Scientist: The starting design is a 124-residue nanobody against an archaeal DUF5678 domain-containing protein.

Target: MSETKGMLSQYLETERKFEGKWFALKGGELIALADTNGELWGKLRELDARDVLIGYAPTKAEREADCLYVIFR

Starting nanobody: QVKLEESGGGLVQAGGSLRLSCAASERIKGVRLLAWFRQAPGAEREFVAVIFIRGNGTYYADSVKGRFTISRDNAKVTVYLQMNNLKREDTAVYFCAVVTSRGKSSDDDYADYWGQGTQVTVSS

In silico complex, binder last:
């Protein structure tokens, strides 16, 4: 669980730190930030980056709206 | 109280497929990610796959890449783990877990909510 837990923790930390930004992690390190998805992909192409985890850091309002809804069984 | 419930486990022959589902008993606010973990007898619980609520949104353990797919129903808040080309080493109890904006507290409590698990058994 150690390295993968580290990656998930880094993702969540990046999410909290860069509200409203798109980001890319490689090997648990932040390698790119951008204001839009398209801008991020442009940066990744310039870096020739592969095997990256791409995320979006929600704003506080977006985090409060995000839900896992009930599906009755 | 909020409960997570896994389903879709069972006995399957090597090379076969199963699809696991995870559902919540009530709405969970502030969800950041949902993950699948598994635990074989006598082993530590290990990460399998994660879906992040926003962004490009999935990541897999090396041992399952290319065989397992985590997904989310667009119209429903159910998360699935599609498991293809199953191997004997995939035999385990599979747990879903949810991390919320509250974050985690410890290594043993990685997530805010855990399911009770569903058994997957792969025979040769």
């Amino acid at each position: 669980m150690s390295e993968t837990k580290g990656m998930l923790s880094q993702y969540l930390e990046t999410e909290r730190k860069f509200e409203g930004k798109w980001f890319a992690l490689k090997g648990g390190e932040l390698i790119a930030l951008a204001d839009t998805n398209g801008e991020l992909w442009g940066k990744l192409r310039e870096l020739d980056a592969r095997d990256v985890l791409i995320g979006y850091a929600p704003t506080k309002a977006e985090r409060e709206a995000d839900c896992l809804y009930v599906i009755f069984r | 109280q909020v409960k997570l419930e896994e389903s879709g486990g069972g006995l399957v022959q090597a090379g076969g497929s199963l699809r696991l589902s995870c559902a919540a008993s009530e709405r969970i606010k502030g969800v950041r990610l949902l993950a699948w973990f598994r635990q074989a007898p006598g082993a530590e619980r290990e990460f399998v796959a994660v879906i992040f609520i926003r962004g490009n949104g999935t990541y897999y353990a090396d041992s399952v890449k290319g065989r397992f797919t985590i997904s989310r129903d667009n119209a429903k808040v159910t998360v699935y783990l599609q498991m293809n080309n199953l191997k004997r080493e995939d035999t385990a109890v599979y747990f879903c877990a949810v991390v919320t904006s509250r974050g985690k507290s410890s290594d043993d409590d990685y997530a805010d909510y855990w399911g009770q698990g569903t058994q997957v058994t792969v025979s040769s």

How does it sit?

Colleague: All structures and binding outcomes here are computed, not measured, and numbering runs sequentially along each chain. The nanobody's F47, V50, F52 and Y110 gather around L8 on a target helix. Its R32 forms salt bridges with target E15 and D66, while CDR1 lies along target C67 to Y69.

Scientist: Does R54→Y render the binder less effective at binding the target?

Colleague: No, it is predicted to be more effective, and becomes the best design so far. The CDR2 arginine formed a salt bridge with target D66 and lay against Y56, P58 and E62. Tyrosine hydrogen-bonds to D66, keeps Y56 and P58, and adds a bond from its backbone to target Y11. The ring probably suits this aromatic and proline surface, although CDR1 loses backbone hydrogen bonds.

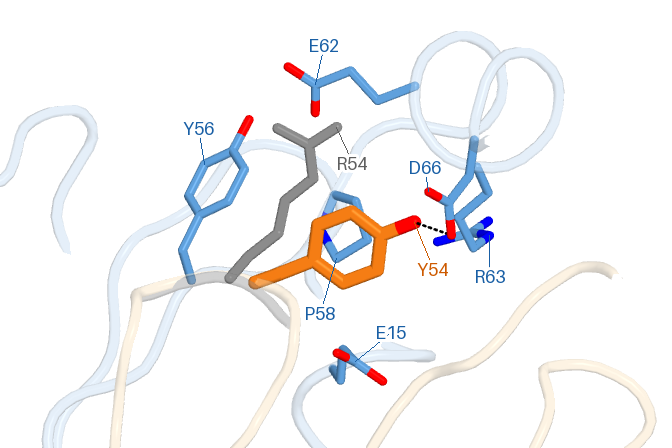
R54→Y, old side chain gray and new orange, with target residues including Y56, P58 and D66 in blue. Dashes in these pictures mark polar contacts in a single prediction; the text follows the consensus of the predictions, so the two can differ.

Scientist: Would I28→F + R32→S + F52→M likely compromise the binder's hold?

Colleague: Unlikely; the predicted hold stays about the same, so we keep the tyrosine mutant. Position 28 remains marginal. S32 trades the salt bridge with target E15 for a hydrogen bond, while M52 keeps target Y11 and L53 but loses L8. New packing by binder L33 and Y59 may compensate.

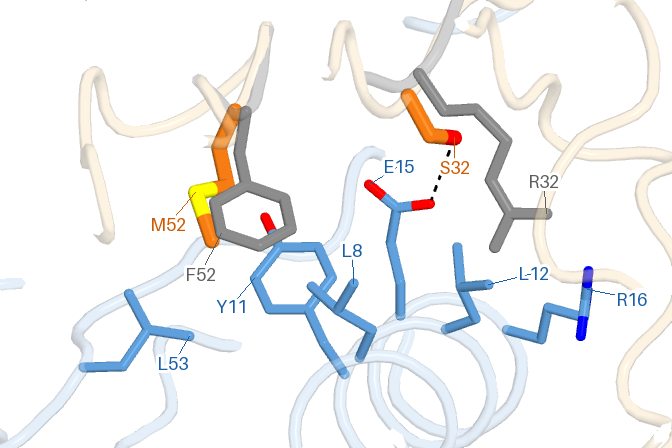
R32→S and F52→M with target L8, Y11, E15 and L53.

Scientist: Where does the I28→T + L34→A mutant land relative to the best design so far?

Colleague: On par in the predictions, and it is not kept. In CDR1, I28 only grazed target L68 and Y69, and L34 had no lasting contact. Neither replacement engages the target, so little seems at stake, though the pose shifts.

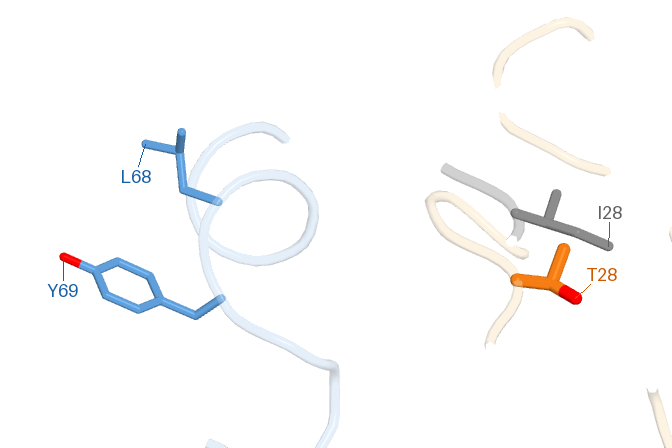
I28→T with target L68 and Y69.

Scientist: Is F52→L + S101→E enhancing, neutral or detrimental for affinity?

Colleague: Enhancing, as modelled, and both are carried forward. Leucine releases target L8 but retains Y11 and L53. In CDR3, E101 bonds through its backbone to target R16, where serine made no steady contact. The binder repositions, and its K65 pairs with target D51. Neither replacement can take sole credit.

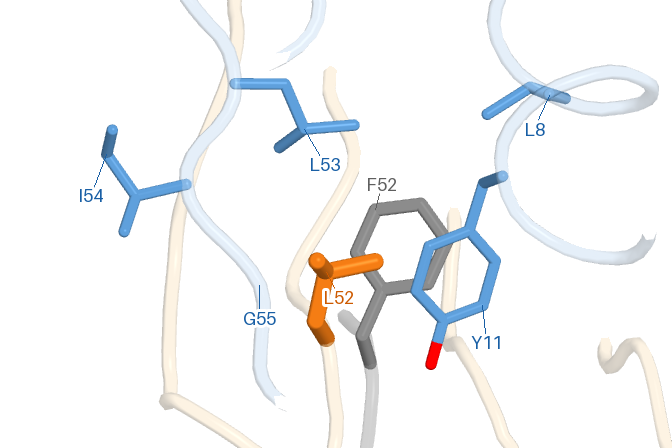
F52→L with target L8, Y11 and L53.

Scientist: In what direction, if any, would L52→F + G103→N + D107→G move binding?

Colleague: Downward, by prediction, so we leave them out. F52 regains target L8, N103's backbone bonds to target R16, and position 107 still just brushes target K5. However, binder K65 loses its salt bridge, L33 and V99 lose packing, and R32 approaches the like-charged target R16. Those costs may outweigh the gains.

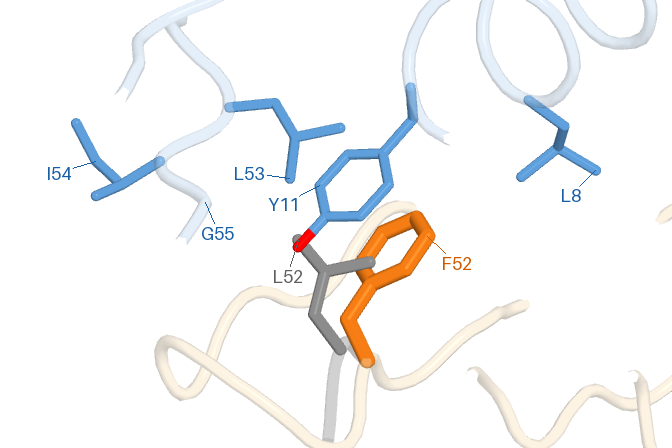
L52→F with target L8, Y11 and L53.

Scientist: How does K29→S + I53→K + G55→S affect the thermodynamic favourability of binding?

Colleague: It is predicted to rise greatly, making this the best design so far. Position 29 stays peripheral. K53 forms a salt bridge with target D66, which isoleucine could not offer. Glycine 55 hardly met the target, whereas serine hydrogen-bonds to the backbone of target I54 and fits against G55 and Y56 on that strand. Both CDR2 gains are plausible causes, though they arrive together.

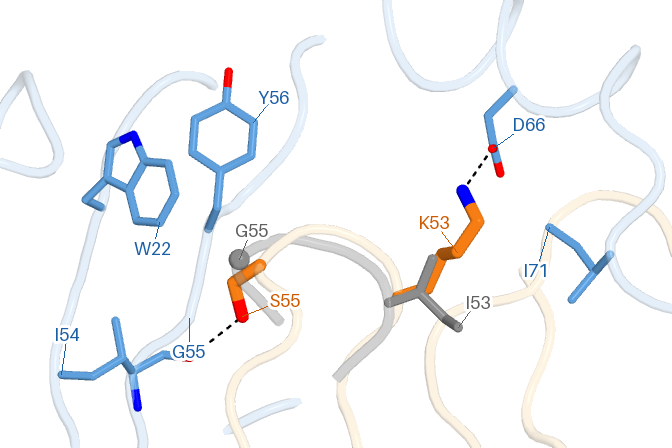
G55→S and I53→K with target I54, G55, Y56 and D66.

Scientist: Does S29→R + L34→S + L52→I make the binder less effective?

Colleague: No, about equally effective in the model, so the design stands. R29 reaches target Y69 and V70 but nears the positive R73, and position 34 stays out of contact. Isoleucine covers target Y11 and L53 as leucine did, suggesting that either aliphatic shape fits.

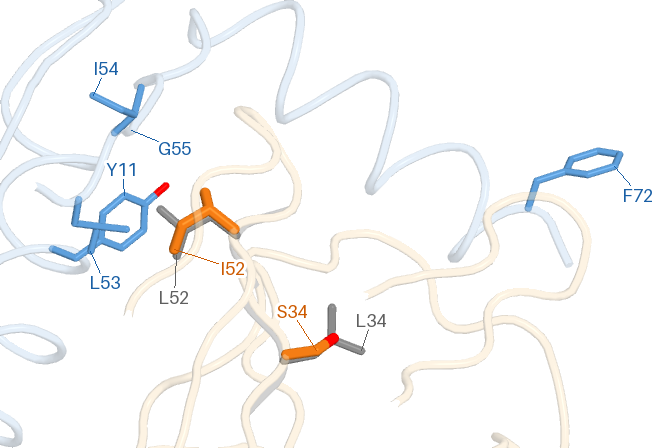
L52→I and L34→S with target Y11, L53 and F72.

Scientist: Would L33→R + Y54→K + Y110→E likely weaken the hold?

Colleague: Yes, the predicted hold is far weaker, and we discard the mutant. L33 rested on target Y11 and L12, Y54 on target E15, Y56 and P58, and Y110 on target K5 and L8. No reliable pose emerges, so the new contacts are unknown. Putting charges on three packing sites is probably too costly.

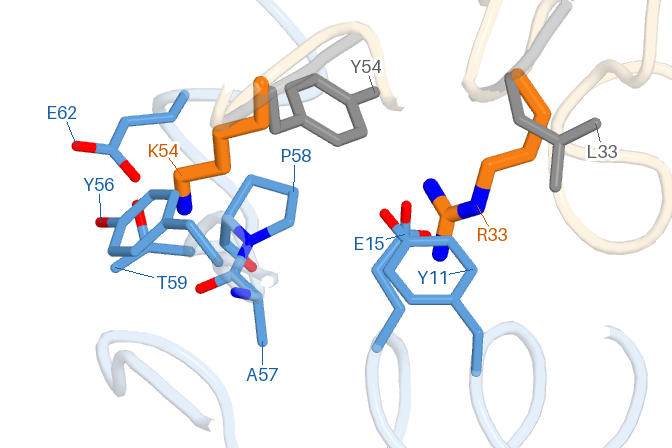
Y54→K and L33→R, laid onto the earlier design's pose, with target Y11, E15, Y56 and P58.

Scientist: Where does R27→G land against the best design so far?

Colleague: Level with it in the predictions, so arginine stays. Both residues merely skim target V70, suggesting this CDR1 side chain contributes little.

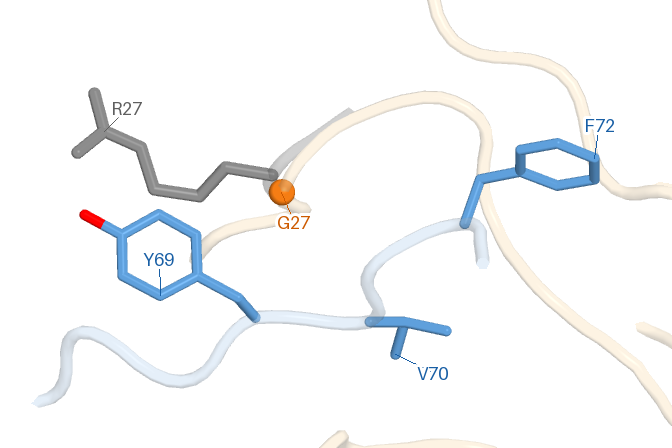
R27→G with target Y69, V70 and F72.

Scientist: How would you classify R32→T + Y54→K + G57→S for affinity?

Colleague: Strongly detrimental, as computed, and not kept. The replacements remove the arginine that gripped target L12 and E15 and the ring lying on target Y56 and P58; G57 was marginal. The model cannot place this mutant with confidence. Both mutants carrying K54 share that fate, but each has other replacements.

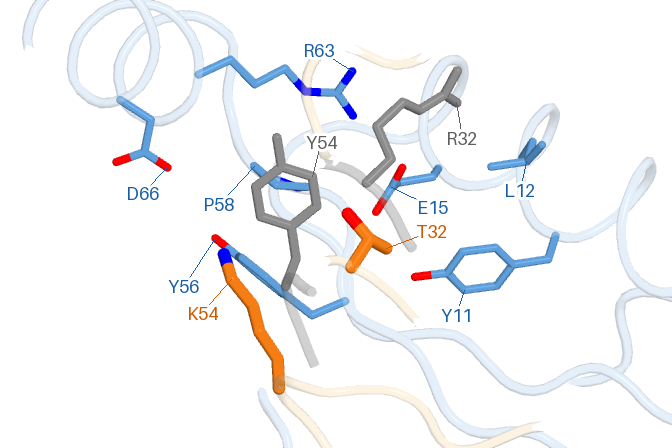
R32→T and Y54→K with target L12, E15, Y56 and P58.

Scientist: Which way, if any, would G30→F + S55→D move binding?

Colleague: Sharply downward in the model, so both are dropped. F30 finds no steady partner where glycine grazed target D66 and C67. D55 touches target W22 but loses serine's bond to the I54 backbone, and the pose shifts. A larger, charged group may fit poorly against that strand.

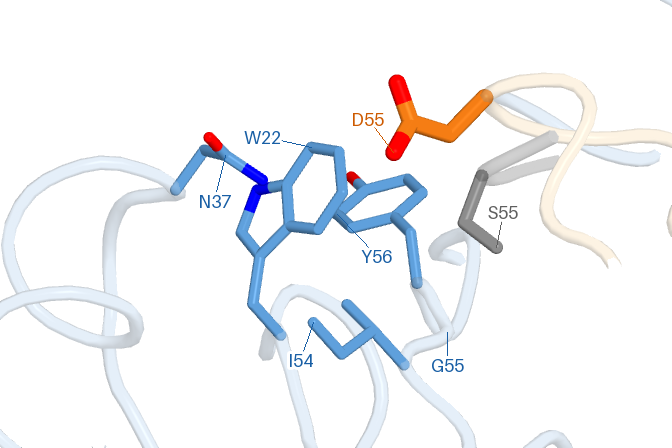
S55→D with target W22, I54, G55 and Y56.

Scientist: What happens to the favourability of binding with L33→F + E101→P + Y110→F?

Colleague: It is predicted to fall, so none is kept. F33 adds target L8 to its Y11 and L12 contacts, while F110 loses L8 and retains K5. Proline gives up the salt bridges that E101 makes with target R16 and R63 in the best design so far. That loss is a plausible cause, though not an isolated one.

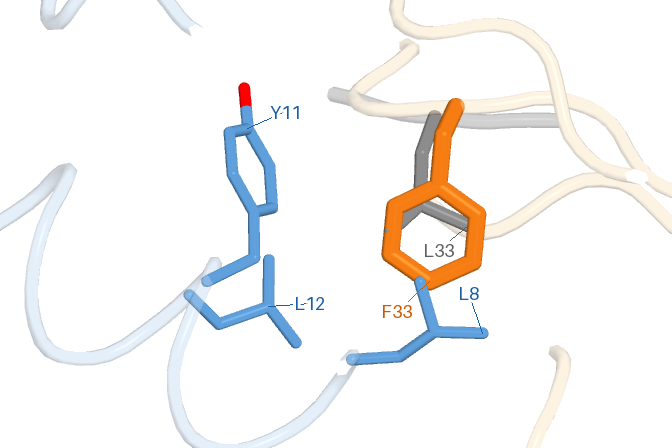
L33→F with target L8, Y11 and L12.

Scientist: Does Y54→F + S55→Y leave the binder less effective?

Colleague: Yes, far less by prediction, and we set it aside. F54 keeps target P58 and reaches I71, but leaves E15 and Y56. Y55 lies on target W22 and I54 without serine's hydrogen bond. The binder shifts and its K53 loses target D66. Bulk at 55 may displace the loop, although the missing hydroxyl at 54 could also matter.

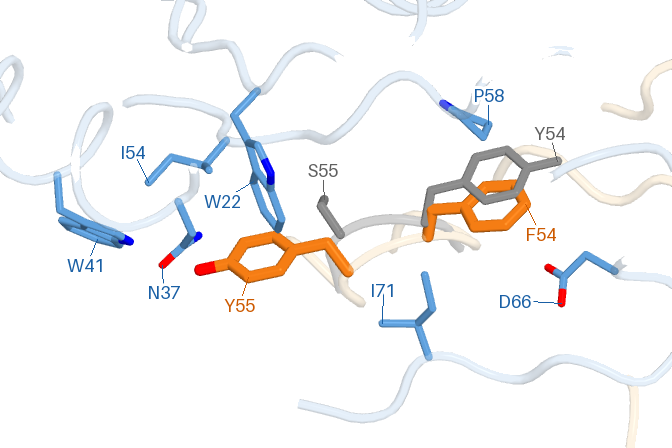
Y54→F and S55→Y with target W22, I54, P58 and I71.

Scientist: Would Y110→M compromise the hold?

Colleague: Unlikely; the modelled hold is about the same, and tyrosine stays. Methionine loses target K5 but still covers L8, so a hydrophobic side chain seems sufficient at this CDR3 position.

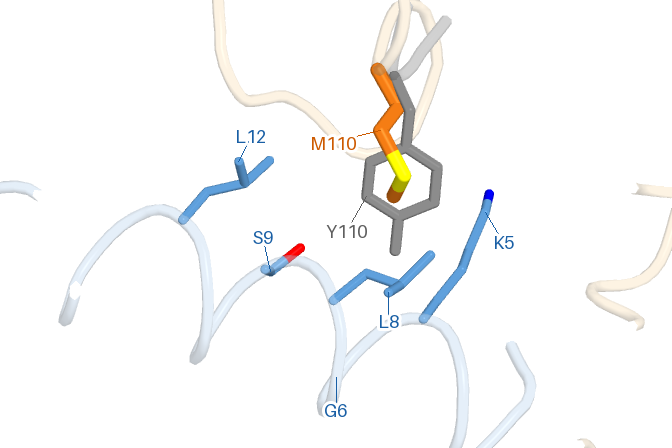
Y110→M with target K5 and L8.

Scientist: Where does the R27→K mutant land?

Colleague: About even with the best design so far, as computed, so it is not adopted. Arginine scarcely reached target V70, while lysine touches target R73 and hydrogen-bonds to its backbone. A bond at the target's exposed end may be worth little.

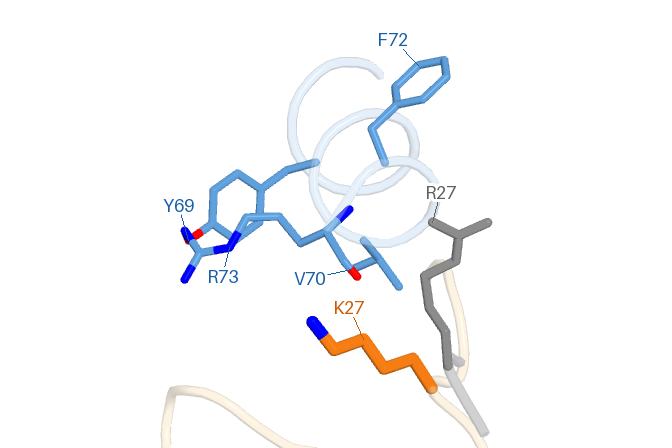
R27→K with target V70, F72 and R73.

Scientist: Is V31→A + L52→G enhancing, neutral or detrimental?

Colleague: Detrimental to predicted affinity, and not retained. A31 loses only a faint touch on target D66, but G52 gives up leucine's packing on target Y11 and L53. The pose moves, and binder R32 loses its bond to the target L12 backbone. Emptying that hydrophobic site is the likelier cause.

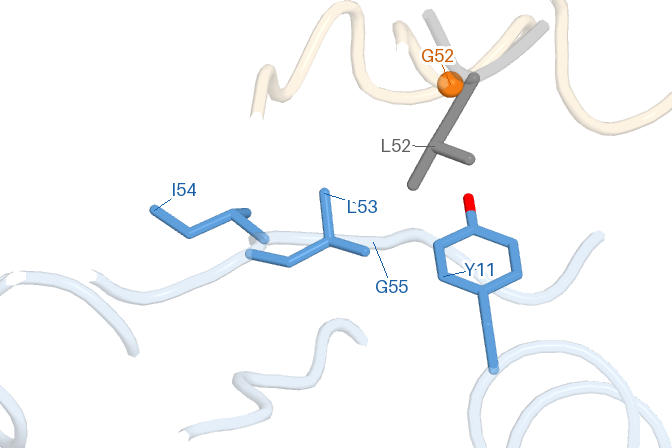
L52→G with target Y11 and L53.

Scientist: In what direction would R32→V move binding?

Colleague: Downward, in the prediction, so arginine remains. It formed a salt bridge with target E15, bonded to the L12 backbone and lay along R16. Valine only packs on target Y11, and binder E101 loses its pairing with R16. Polar reach seems useful here, which fits the earlier tolerated serine that still bonded to E15.

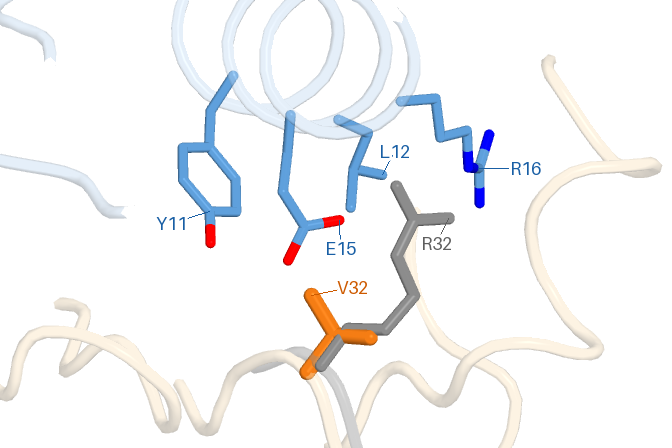
R32→V with target Y11, L12, E15 and R16.

Scientist: How does Y54→V + E101→G affect the favourability of binding?

Colleague: It is predicted to drop steeply, and neither is kept. Valine retains target Y56 but loses E15 and P58, while glycine forfeits the salt bridges with target R16 and R63. The pose shifts, and the two losses cannot be weighed separately.

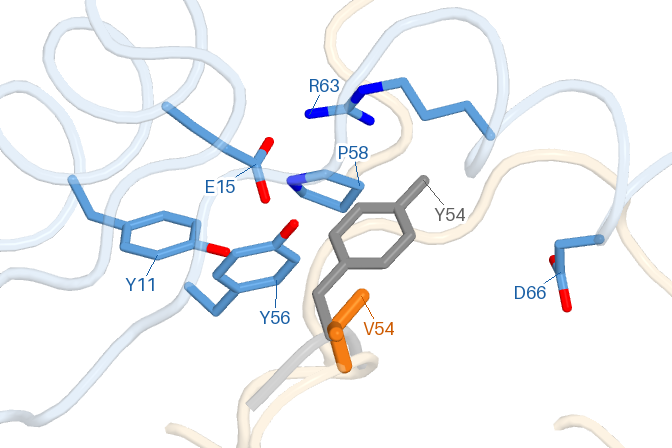
Y54→V with target E15, Y56 and P58.

Scientist: Which design is best overall, and what does this target want?

Colleague: The one carrying K29→S + F52→L + I53→K + R54→Y + G55→S + S101→E. It is predicted to bind far better than the start, with a confidently modelled interface.

Final nanobody: QVKLEESGGGLVQAGGSLRLSCAASERISGVRLLAWFRQAPGAEREFVAVILKYSNGTYYADSVKGRFTISRDNAKVTVYLQMNNLKREDTAVYFCAVVTERGKSSDDDYADYWGQGTQVTVSS

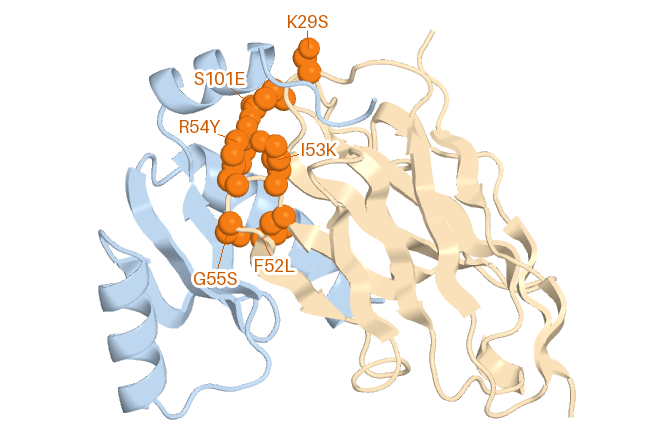
The whole final complex, target pale blue and binder pale orange, with side chains that differ from the start as orange spheres.

Colleague: The predictions favor hydrophobic cover for target L8, Y11, L12 and L53, supplied by binder L33, F47, V50, leucine or isoleucine at 52, and tyrosine or methionine at 110. Along the target's strand and P58, they favor tyrosine at binder 54 and a small hydrogen-bonding serine at 55. Around that core they favor complementary charges: binder R32 with target E15, K53 with D66, K65 with D51, and E101 with R16 and R63.

Binder positions 27 to 29 and 34 appear tolerant. The predictions argue against valine at 32 and, with less certainty because replacements came together, against charges on the packing sites, glycine at 52, bulk or negative charge at 55, and giving up Y54 or E101.